The target is an antibiotic biosynthesis monooxygenase from Actinomycetes.

Target sequence: MINVTATFSVREGQNEAFEQAVAAARPHMLADEGCLRYDLQRVGRSTSDYVLLETYDSAEAIRRHGELEAFAALNREVEDLLAAEPVITVLKPVGEQVS

Starting nanobody, numbered sequentially along the chain: EVQLLESGGGLVQPGGSLRLSCAASGFTLHDHTMSWVRQAPGKGPEWVSGILQRFNTRYYADSVQGRFTISRDNSKNTLYLQMNSLRAEDTAVYYCARTRTDYDDDLRLIFTIESRGQGTLVTVSS

This is the structural model for those sequences.
Amino acid sequence: MINVTATFSVREGQNEAFEQAVAAARPHMLADEGCLRYDLQRVGRSTSDYVLLETYDSAEAIRRHGELEAFAALNREVEDLLAAEPVITVLKPVGEQVS
Amino acid sequence: EVQLLESGGGLVQPGGSLRLSCAASGFTLHDHTMSWVRQAPGKGPEWVSGILQRFNTRYYADSVQGRFTISRDNSKNTLYLQMNSLRAEDTAVYYCARTRTDYDDDLRLIFTIESRGQGTLVTVSS
Repeated sequence: MINVTATFSVREGQNEAFEQAVAAARPHMLADEGCLRYDLQRVGRSTSDYVLLETYDSAEAIRRHGELEAFAALNREVEDLLAAEPVITVLKPVGEQVS
Repeated sequence: EVQLLESGGGLVQPGGSLRLSCAASGFTLHDHTMSWVRQAPGKGPEWVSGILQRFNTRYYADSVQGRFTISRDNSKNTLYLQMNSLRAEDTAVYYCARTRTDYDDDLRLIFTIESRGQGTLVTVSS
């Protein structure tokens, strides 16, 4: 199990467009059996900040995700909606029965 | 055929600036992770900076962090490296590369070169 967080800051007025873009991409991302989670979260008390919660079963699944046409489309669609460069963090579960 | 052509190298004094360009052909640069790699005289190659396909996130070697900026212009299919506050140790041949990201067993991000250009020489000397 590999968890990934992508932290976004969205330009004023672009929240709905950003949320819709991620929502449209999500079914395509989850169509790969190795992509187990692709869930956009709004950061509490924030009007502009989001975290995308992703889970993959392997590094190979992350590579396949990067090759999807839907991934390329999402990157292009959100590029002008962001106020800052996203922060990407790749995480290992720690401990027994932790995912 | 994938081709990468670097330009913009030259002689500059310490503290100076240069902007390197890399014209790409045979593929859409925006759809790939791109990197700059340098090789100083008598040394092995050193990865300098990368810009990922994933949300255009940018990474830098510690030795250049805060001084160099990687960017790309998708309409011109061109990668750039803005180099500021240049030092003698920045002297090297700089290569533009199409790279693939991989993760090792410790989930450390690895950039693997798929193709590169012939390079452009940067000399930092007083």

Every structure and outcome here comes from a model's prediction, not from an experiment.

## F55Y + D102P

What happens when the binder's Phe55 gains a hydroxyl and its Asp102 becomes proline? Phe55 nestles among target residues Phe8, Leu74, Asn75, Val78 and Pro86, while Asp102 forms a salt bridge with the target's Arg63.

By the score, the mutant is inferior to its parent, the best design so far. It cannot be placed reliably on the target, so contacts offer no explanation.

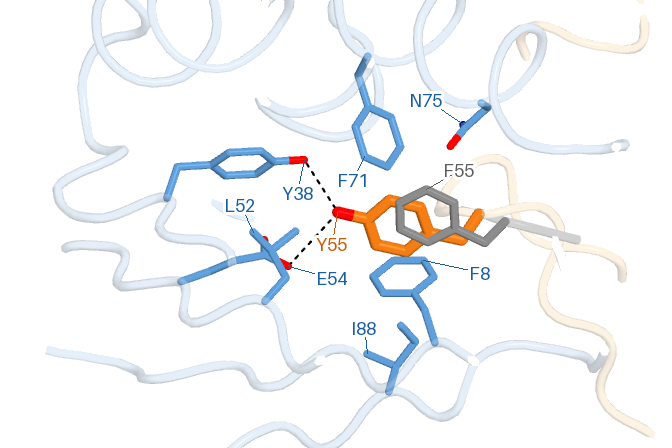
F55Y, with the old side chain in gray, the new one in orange and target residues, including Phe8, Phe71 and Asn75, in blue. Throughout, dashed lines are the polar contacts of just the one model drawn; the discussion ignores those that don't recur across predictions.

## R54M + Y103I

How do methionine and isoleucine compare with the binder's Arg54 and Tyr103? The arginine pairs with the target's Glu54 and touches its Phe71 and Ile88, and the tyrosine rests against its Ile62 and Val90.

The pair is predicted to be damaging. Losing the salt bridge or the ring could be responsible, but there is no trustworthy pose to check.

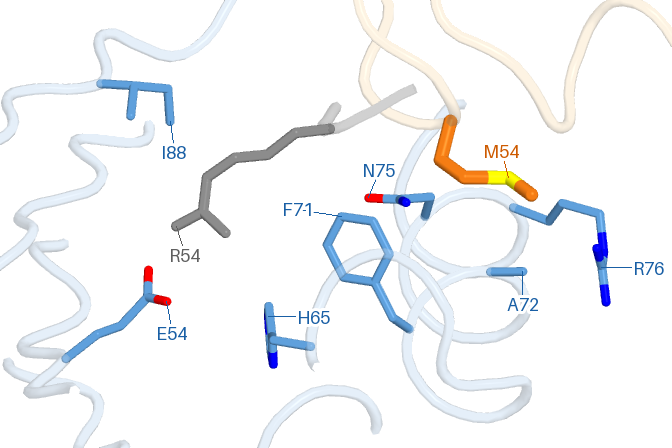
R54M overlaid on the parent's pose, near target Glu54, Phe71 and Ile88.

## H30R + Q53N

What about a positive charge at binder position 30 and a shorter amide at 53? His30 leans on the target's Arg76, while Gln53 touches its Phe71 and makes a backbone hydrogen bond to its Asn75.

This mutant is superior by the score and becomes the parent. Arg30 keeps the old contact and adds a salt bridge to target Glu79, which loses its hydrogen bond with the binder's Asn56. Asn53 retains the backbone bond and trades the Phe71 contact for a hydrogen bond to the backbone of target Gly66. Either new polar link may contribute.

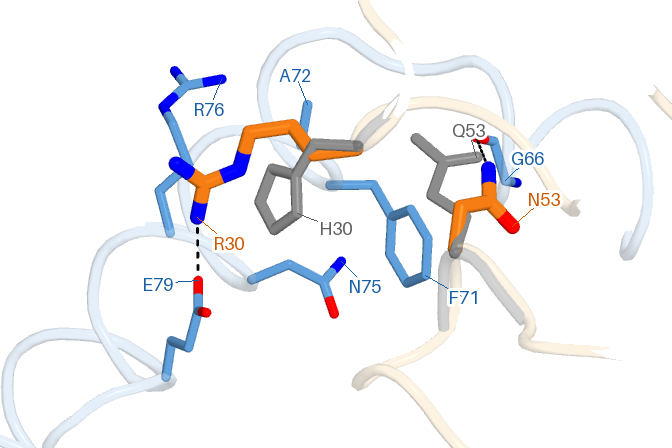
H30R + Q53N with target Gly66, Asn75, Arg76 and Glu79.

## R54Y + N56F

How do aromatic rings fare on either side of the binder's Phe55? Arg54 has its salt bridge to target Glu54, whereas Asn56 now only grazes target Glu79 and Glu85.

Together the swaps are predicted to be advantageous, and both are carried forward. Tyr54 hydrogen-bonds to target Glu54 and lies against it, Phe71 and Ile88. Phe56 covers target Asn75 and Glu79, and the binder's framework Arg72 gains a salt bridge to that glutamate. The rings plausibly bury more surface while the tyrosine hydroxyl still gives an acid a partner.

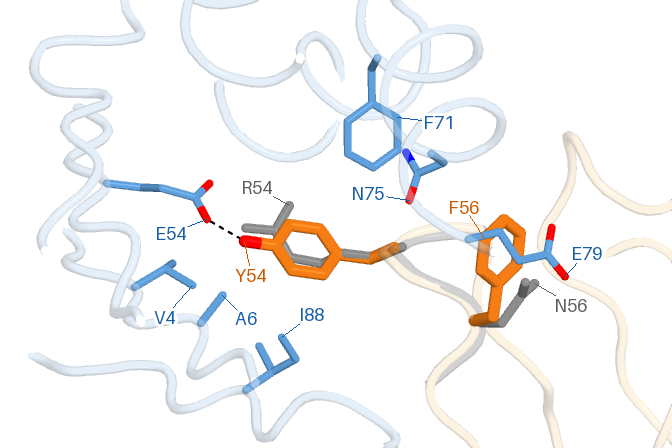
R54Y + N56F among target Glu54, Phe71, Asn75, Glu79 and Ile88.

## F55S + D105Q

What if the binder's Phe55 shrinks to serine and its Asp105 becomes glutamine? The ring occupies the largely hydrophobic pocket around target Phe8, and the aspartate makes a backbone hydrogen bond to target Lys92.

The result is far inferior by the score, with no dependable pose. An underfilled pocket is a reasonable suspect, though the two effects cannot be separated.

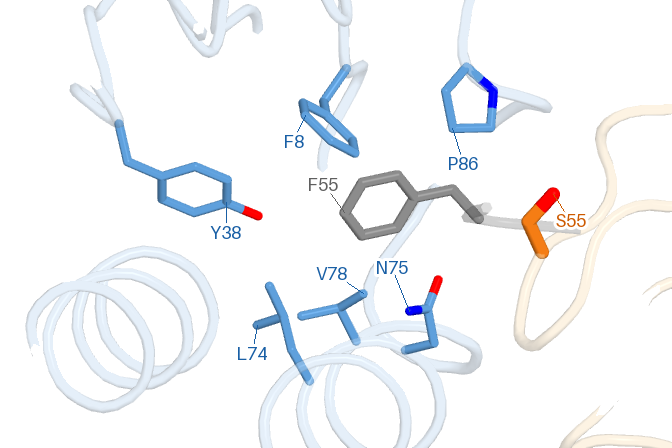
F55S overlaid on the parent's pose, with target Phe8, Leu74, Val78 and Pro86.

## N53H + F55P

How does the binder's CDR2 loop respond to histidine and proline? Its Asn53 hydrogen-bonds with target Gly66 and Asn75, and its Phe55 both fills the pocket and makes a backbone bond to target Asn75.

The combination is predicted to be severely damaging, and the binding geometry is uncertain. Proline lacks an aromatic ring and a backbone NH, so it may disturb both packing and loop shape. Histidine could add to the cost.

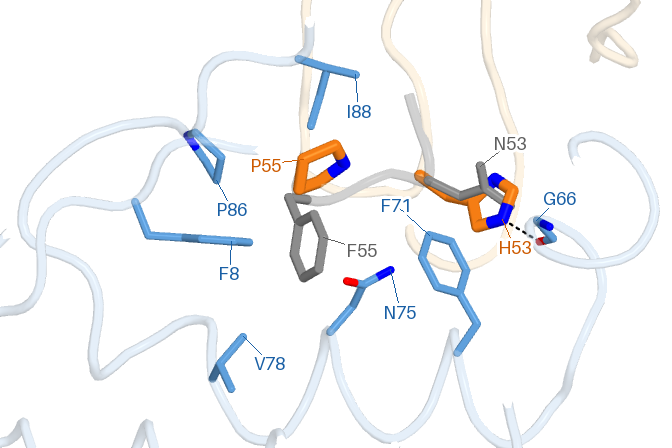
N53H + F55P near target Phe8, Gly66, Phe71 and Asn75.

## R100K + L107Q

What do lysine and glutamine do in the binder's CDR3? Arg100 lies against the target's Arg63, and Leu107 spans its strand residues Ile2, Val90, Leu91 and Lys92.

By the score, this mutant is far inferior. Lys100 finds a salt bridge with target Glu67, but Gln107 keeps only the Ile2 and Lys92 contacts. The lost hydrophobic packing may outweigh the new charge pair.

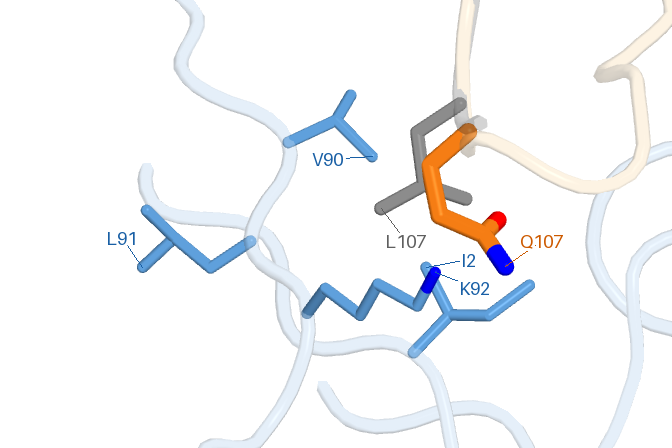
L107Q beside target Ile2, Val90, Leu91 and Lys92.

## Y54L + T57K

What follows from leucine at binder position 54 and lysine at 57? Tyr54 bonds to the target's Glu54 and touches its Phe71 and Ile88, while Thr57 sits against its Pro86 and Ile88.

These swaps are predicted to be strongly damaging. Leu54 keeps the hydrophobic contacts without the hydrogen bond, and Lys57 merely brushes the target. The binder's Arg58 also loses its backbone bond to target Glu85, and its Leu107 leaves target Leu91, suggesting a wider loosening.

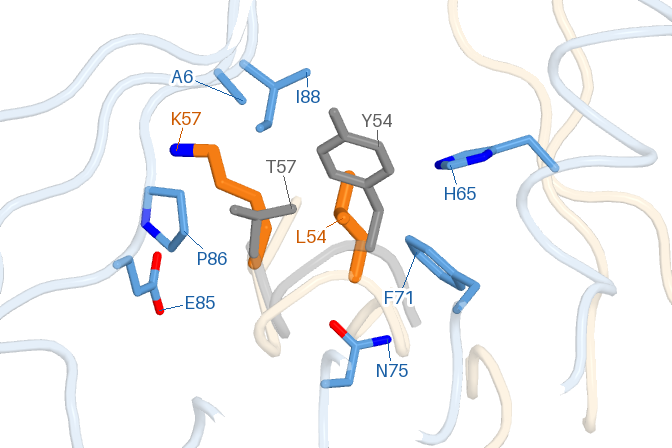
Y54L + T57K with target Phe71, Glu85, Pro86 and Ile88.

## F56L

Can leucine stand in for the binder's Phe56, which lies across Asn75 and Glu79 on a target helix?

The mutant is far inferior by the score. Of those two residues, Leu56 reaches only Glu79. The binder's Tyr54 shifts its packing from target Glu54 to Ala6, and its Thr57 and Leu107 lose target Pro86 and Leu91, respectively. A flat ring probably covers this helix better than a branched chain.

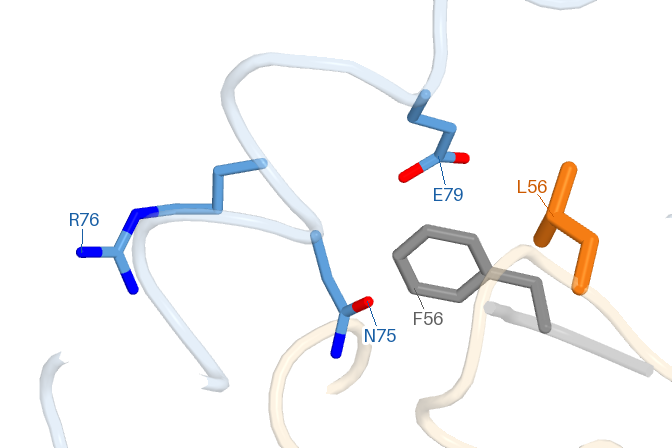
F56L beside target Asn75, Arg76 and Glu79.

## Y54N + F55L

What if asparagine and leucine replace the binder's Tyr54, the partner of target Glu54, and its pocket-filling Phe55?

The change is predicted to be heavily damaging. Asn54 touches only target Phe71, and Leu55 no longer reaches target Leu74 or Val78. Binder residues Thr57, Arg58 and Arg72 lose interactions too, so the smaller side chains may seat the loop less well.

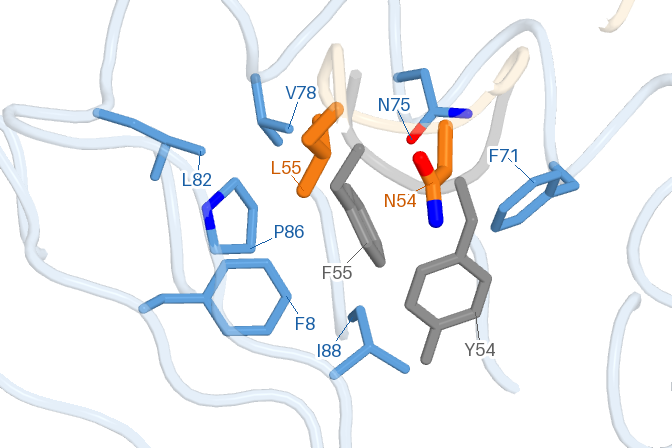
Y54N + F55L among target Phe8, Phe71, Asn75, Val78 and Pro86.

## D102Y

What does tyrosine do in place of the binder's Asp102, which in this parent only skims target Arg63?

The swap is predicted to be tolerated, scoring about level with the parent, which stays. Tyr102 finds no lasting contact, probably because it sits at the interface's edge. The binder's Arg100 gains a salt bridge to target Glu67, while its Tyr54 and Leu107 shed some packing.

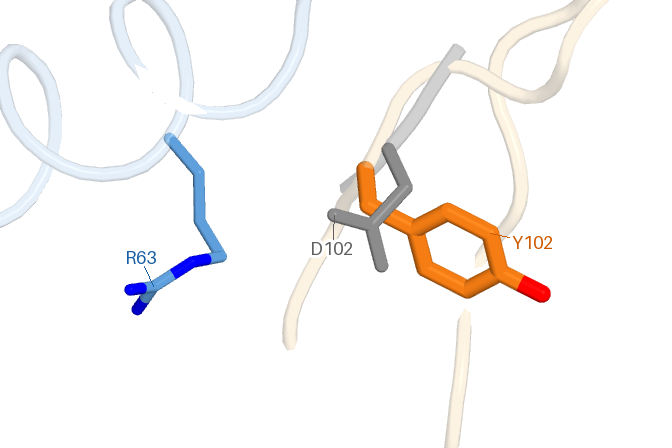
D102Y near target Arg63.

## L107E

How does an acid fare in place of the binder's Leu107, which touches target Ile2, Val90, Leu91 and the positively charged Lys92?

It is far inferior by the score. Glu107 loses target Val90 and Leu91 and forms no salt bridge with the lysine. Glutamine drops the same contacts, suggesting that this patch favors a nonpolar partner despite the nearby charge.

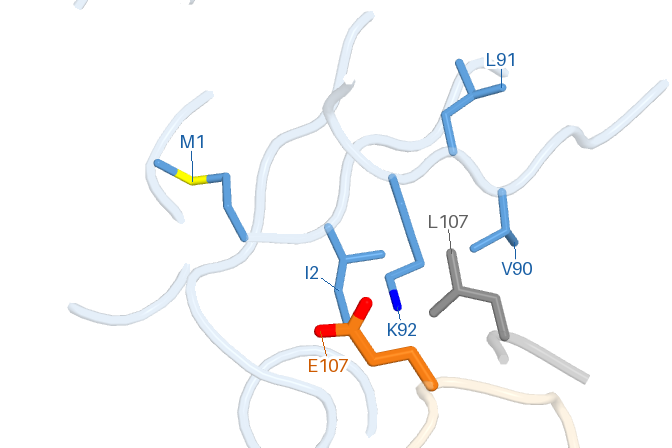
L107E with target Ile2, Val90, Leu91 and Lys92.

## L52S

What happens when serine replaces the binder's Leu52, a CDR2 residue with no persistent target contact?

The swap is predicted to be advantageous, and the mutant becomes the parent. Ser52 has no stable contact either, and the binder's Tyr54 stops packing against target Glu54 while keeping the hydrogen bond. Contacts do not explain the gain, though an effect on loop shape is possible.

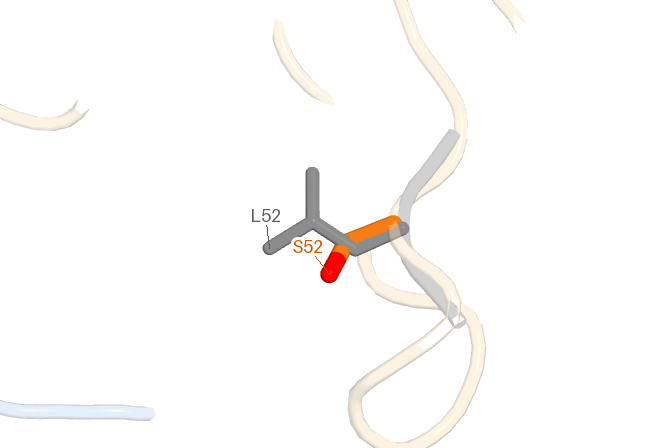
L52S, with no target residue close enough to be drawn.

## F56I

Does isoleucine suit the spot where the binder's Phe56 meets target Asn75 and Glu79?

By the score, it is far inferior. Like leucine, Ile56 holds on to the glutamate and loses the asparagine. Hydrophobicity alone seems insufficient here, and the ring's reach or shape probably matters.

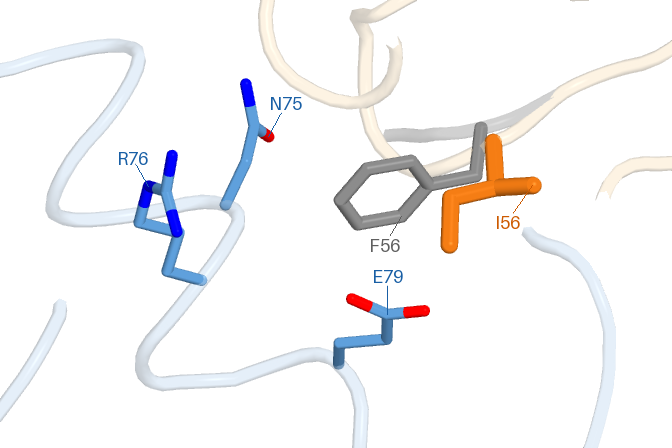
F56I beside target Asn75, Arg76 and Glu79.

## F55Q + T57R

What about long polar side chains at binder positions 55 and 57? Phe55 sits in its pocket, and Thr57 touches target Pro86 and Ile88.

The pair is predicted to be severely damaging. No reliable pose emerges, leaving each swap's share unclear.

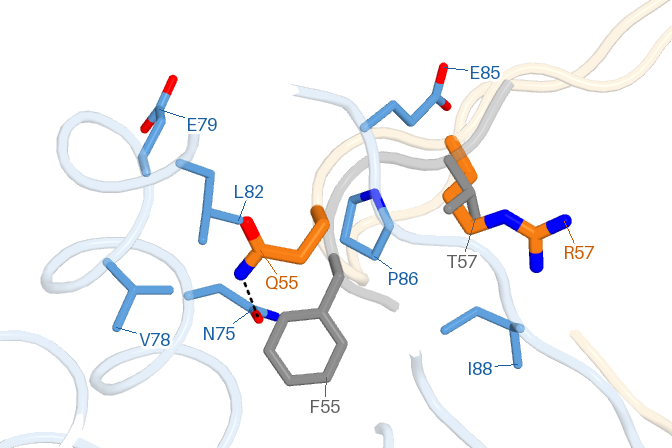
F55Q + T57R near target Asn75, Val78, Glu85 and Pro86.

## F55Q

What does glutamine do on its own, replacing the binder's Phe55 among target Phe8, Leu74, Asn75, Val78 and Pro86?

This mutant is also far inferior by the score. Gln55 hydrogen-bonds to the target's Asn75 and touches its Leu82 and Pro86, but loses its Phe8, Leu74 and Val78. Nearby, the binder's Tyr54 gains target Ala6 and its Thr57 loses target Pro86. A polar bond apparently cannot repay the lost hydrophobic burial.

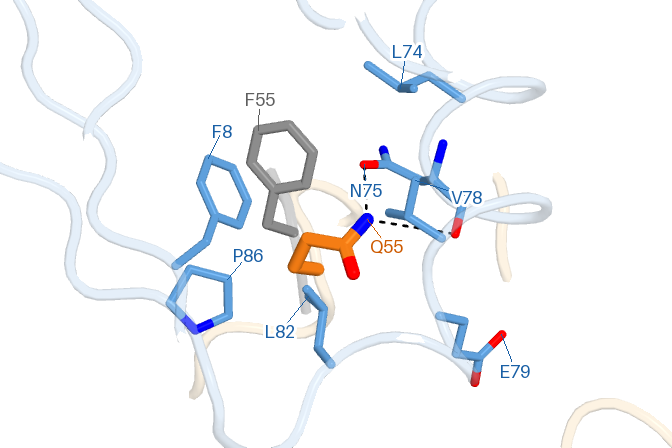
F55Q among target Phe8, Leu74, Asn75, Val78 and Leu82.

## N53T + Y54N

How do threonine and asparagine compare with the binder's Asn53 and Tyr54, which hydrogen-bond to the target's Gly66 backbone and Glu54, respectively?

The swaps are predicted to be damaging, so the parent stays. Thr53 makes a backbone bond to target Asn75, and Asn54 still touches target Phe71 and Ile88. Both original hydrogen bonds vanish, along with one from the binder's Asn74 to target Glu79, which may explain the decline.

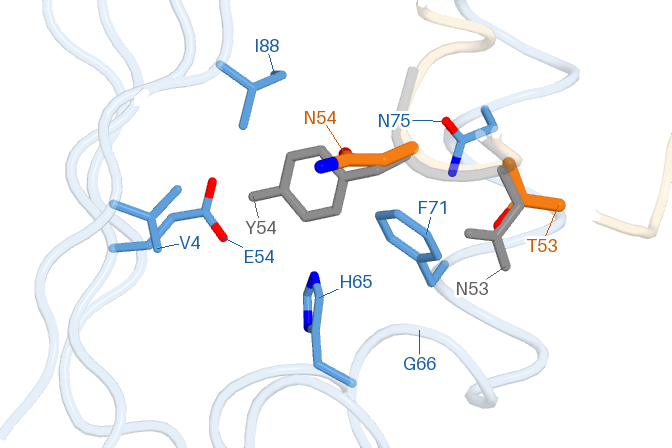
N53T + Y54N with target Glu54, Gly66, Phe71, Asn75 and Ile88.

## The best design and its lessons

The best design carries H30R + L52S + Q53N + R54Y + N56F. It is far superior to the start by the score, and its interface is predicted with moderate confidence.

Final sequence: EVQLLESGGGLVQPGGSLRLSCAASGFTLRDHTMSWVRQAPGKGPEWVSGISNYFFTRYYADSVQGRFTISRDNSKNTLYLQMNSLRAEDTAVYYCARTRTDYDDDLRLIFTIESRGQGTLVTVSS

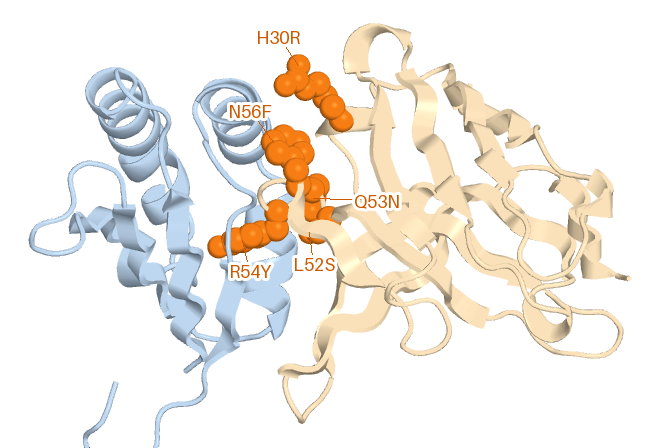
The final complex, with the target in pale blue, the binder in pale orange and side chains that differ from the start as orange spheres.

The predictions favor an aromatic run in the binder's CDR2. Tyr54 combines packing with a hydrogen bond to target Glu54, Phe55 fills the pocket lined by target Phe8, Leu74 and Val78, and Phe56 covers target Asn75 and Glu79. In CDR3, they favor nonpolar Leu107 against the target's strands.

Polar links surround this modelled core: binder Arg30 and Arg72 to target Glu79, binder Asp31 to target Arg76, binder Asn53 to target Gly66, and binder Arg58 to target Glu85. Their individual worth is untested. Serine is preferred over leucine at binder position 52 despite making no steady contact, and position 102 accepts tyrosine.

The predictions argue against trading the binder's Phe56 for a branched aliphatic residue, putting a polar or acidic side chain at 107, or replacing Phe55, where every mutant tried is inferior by the score.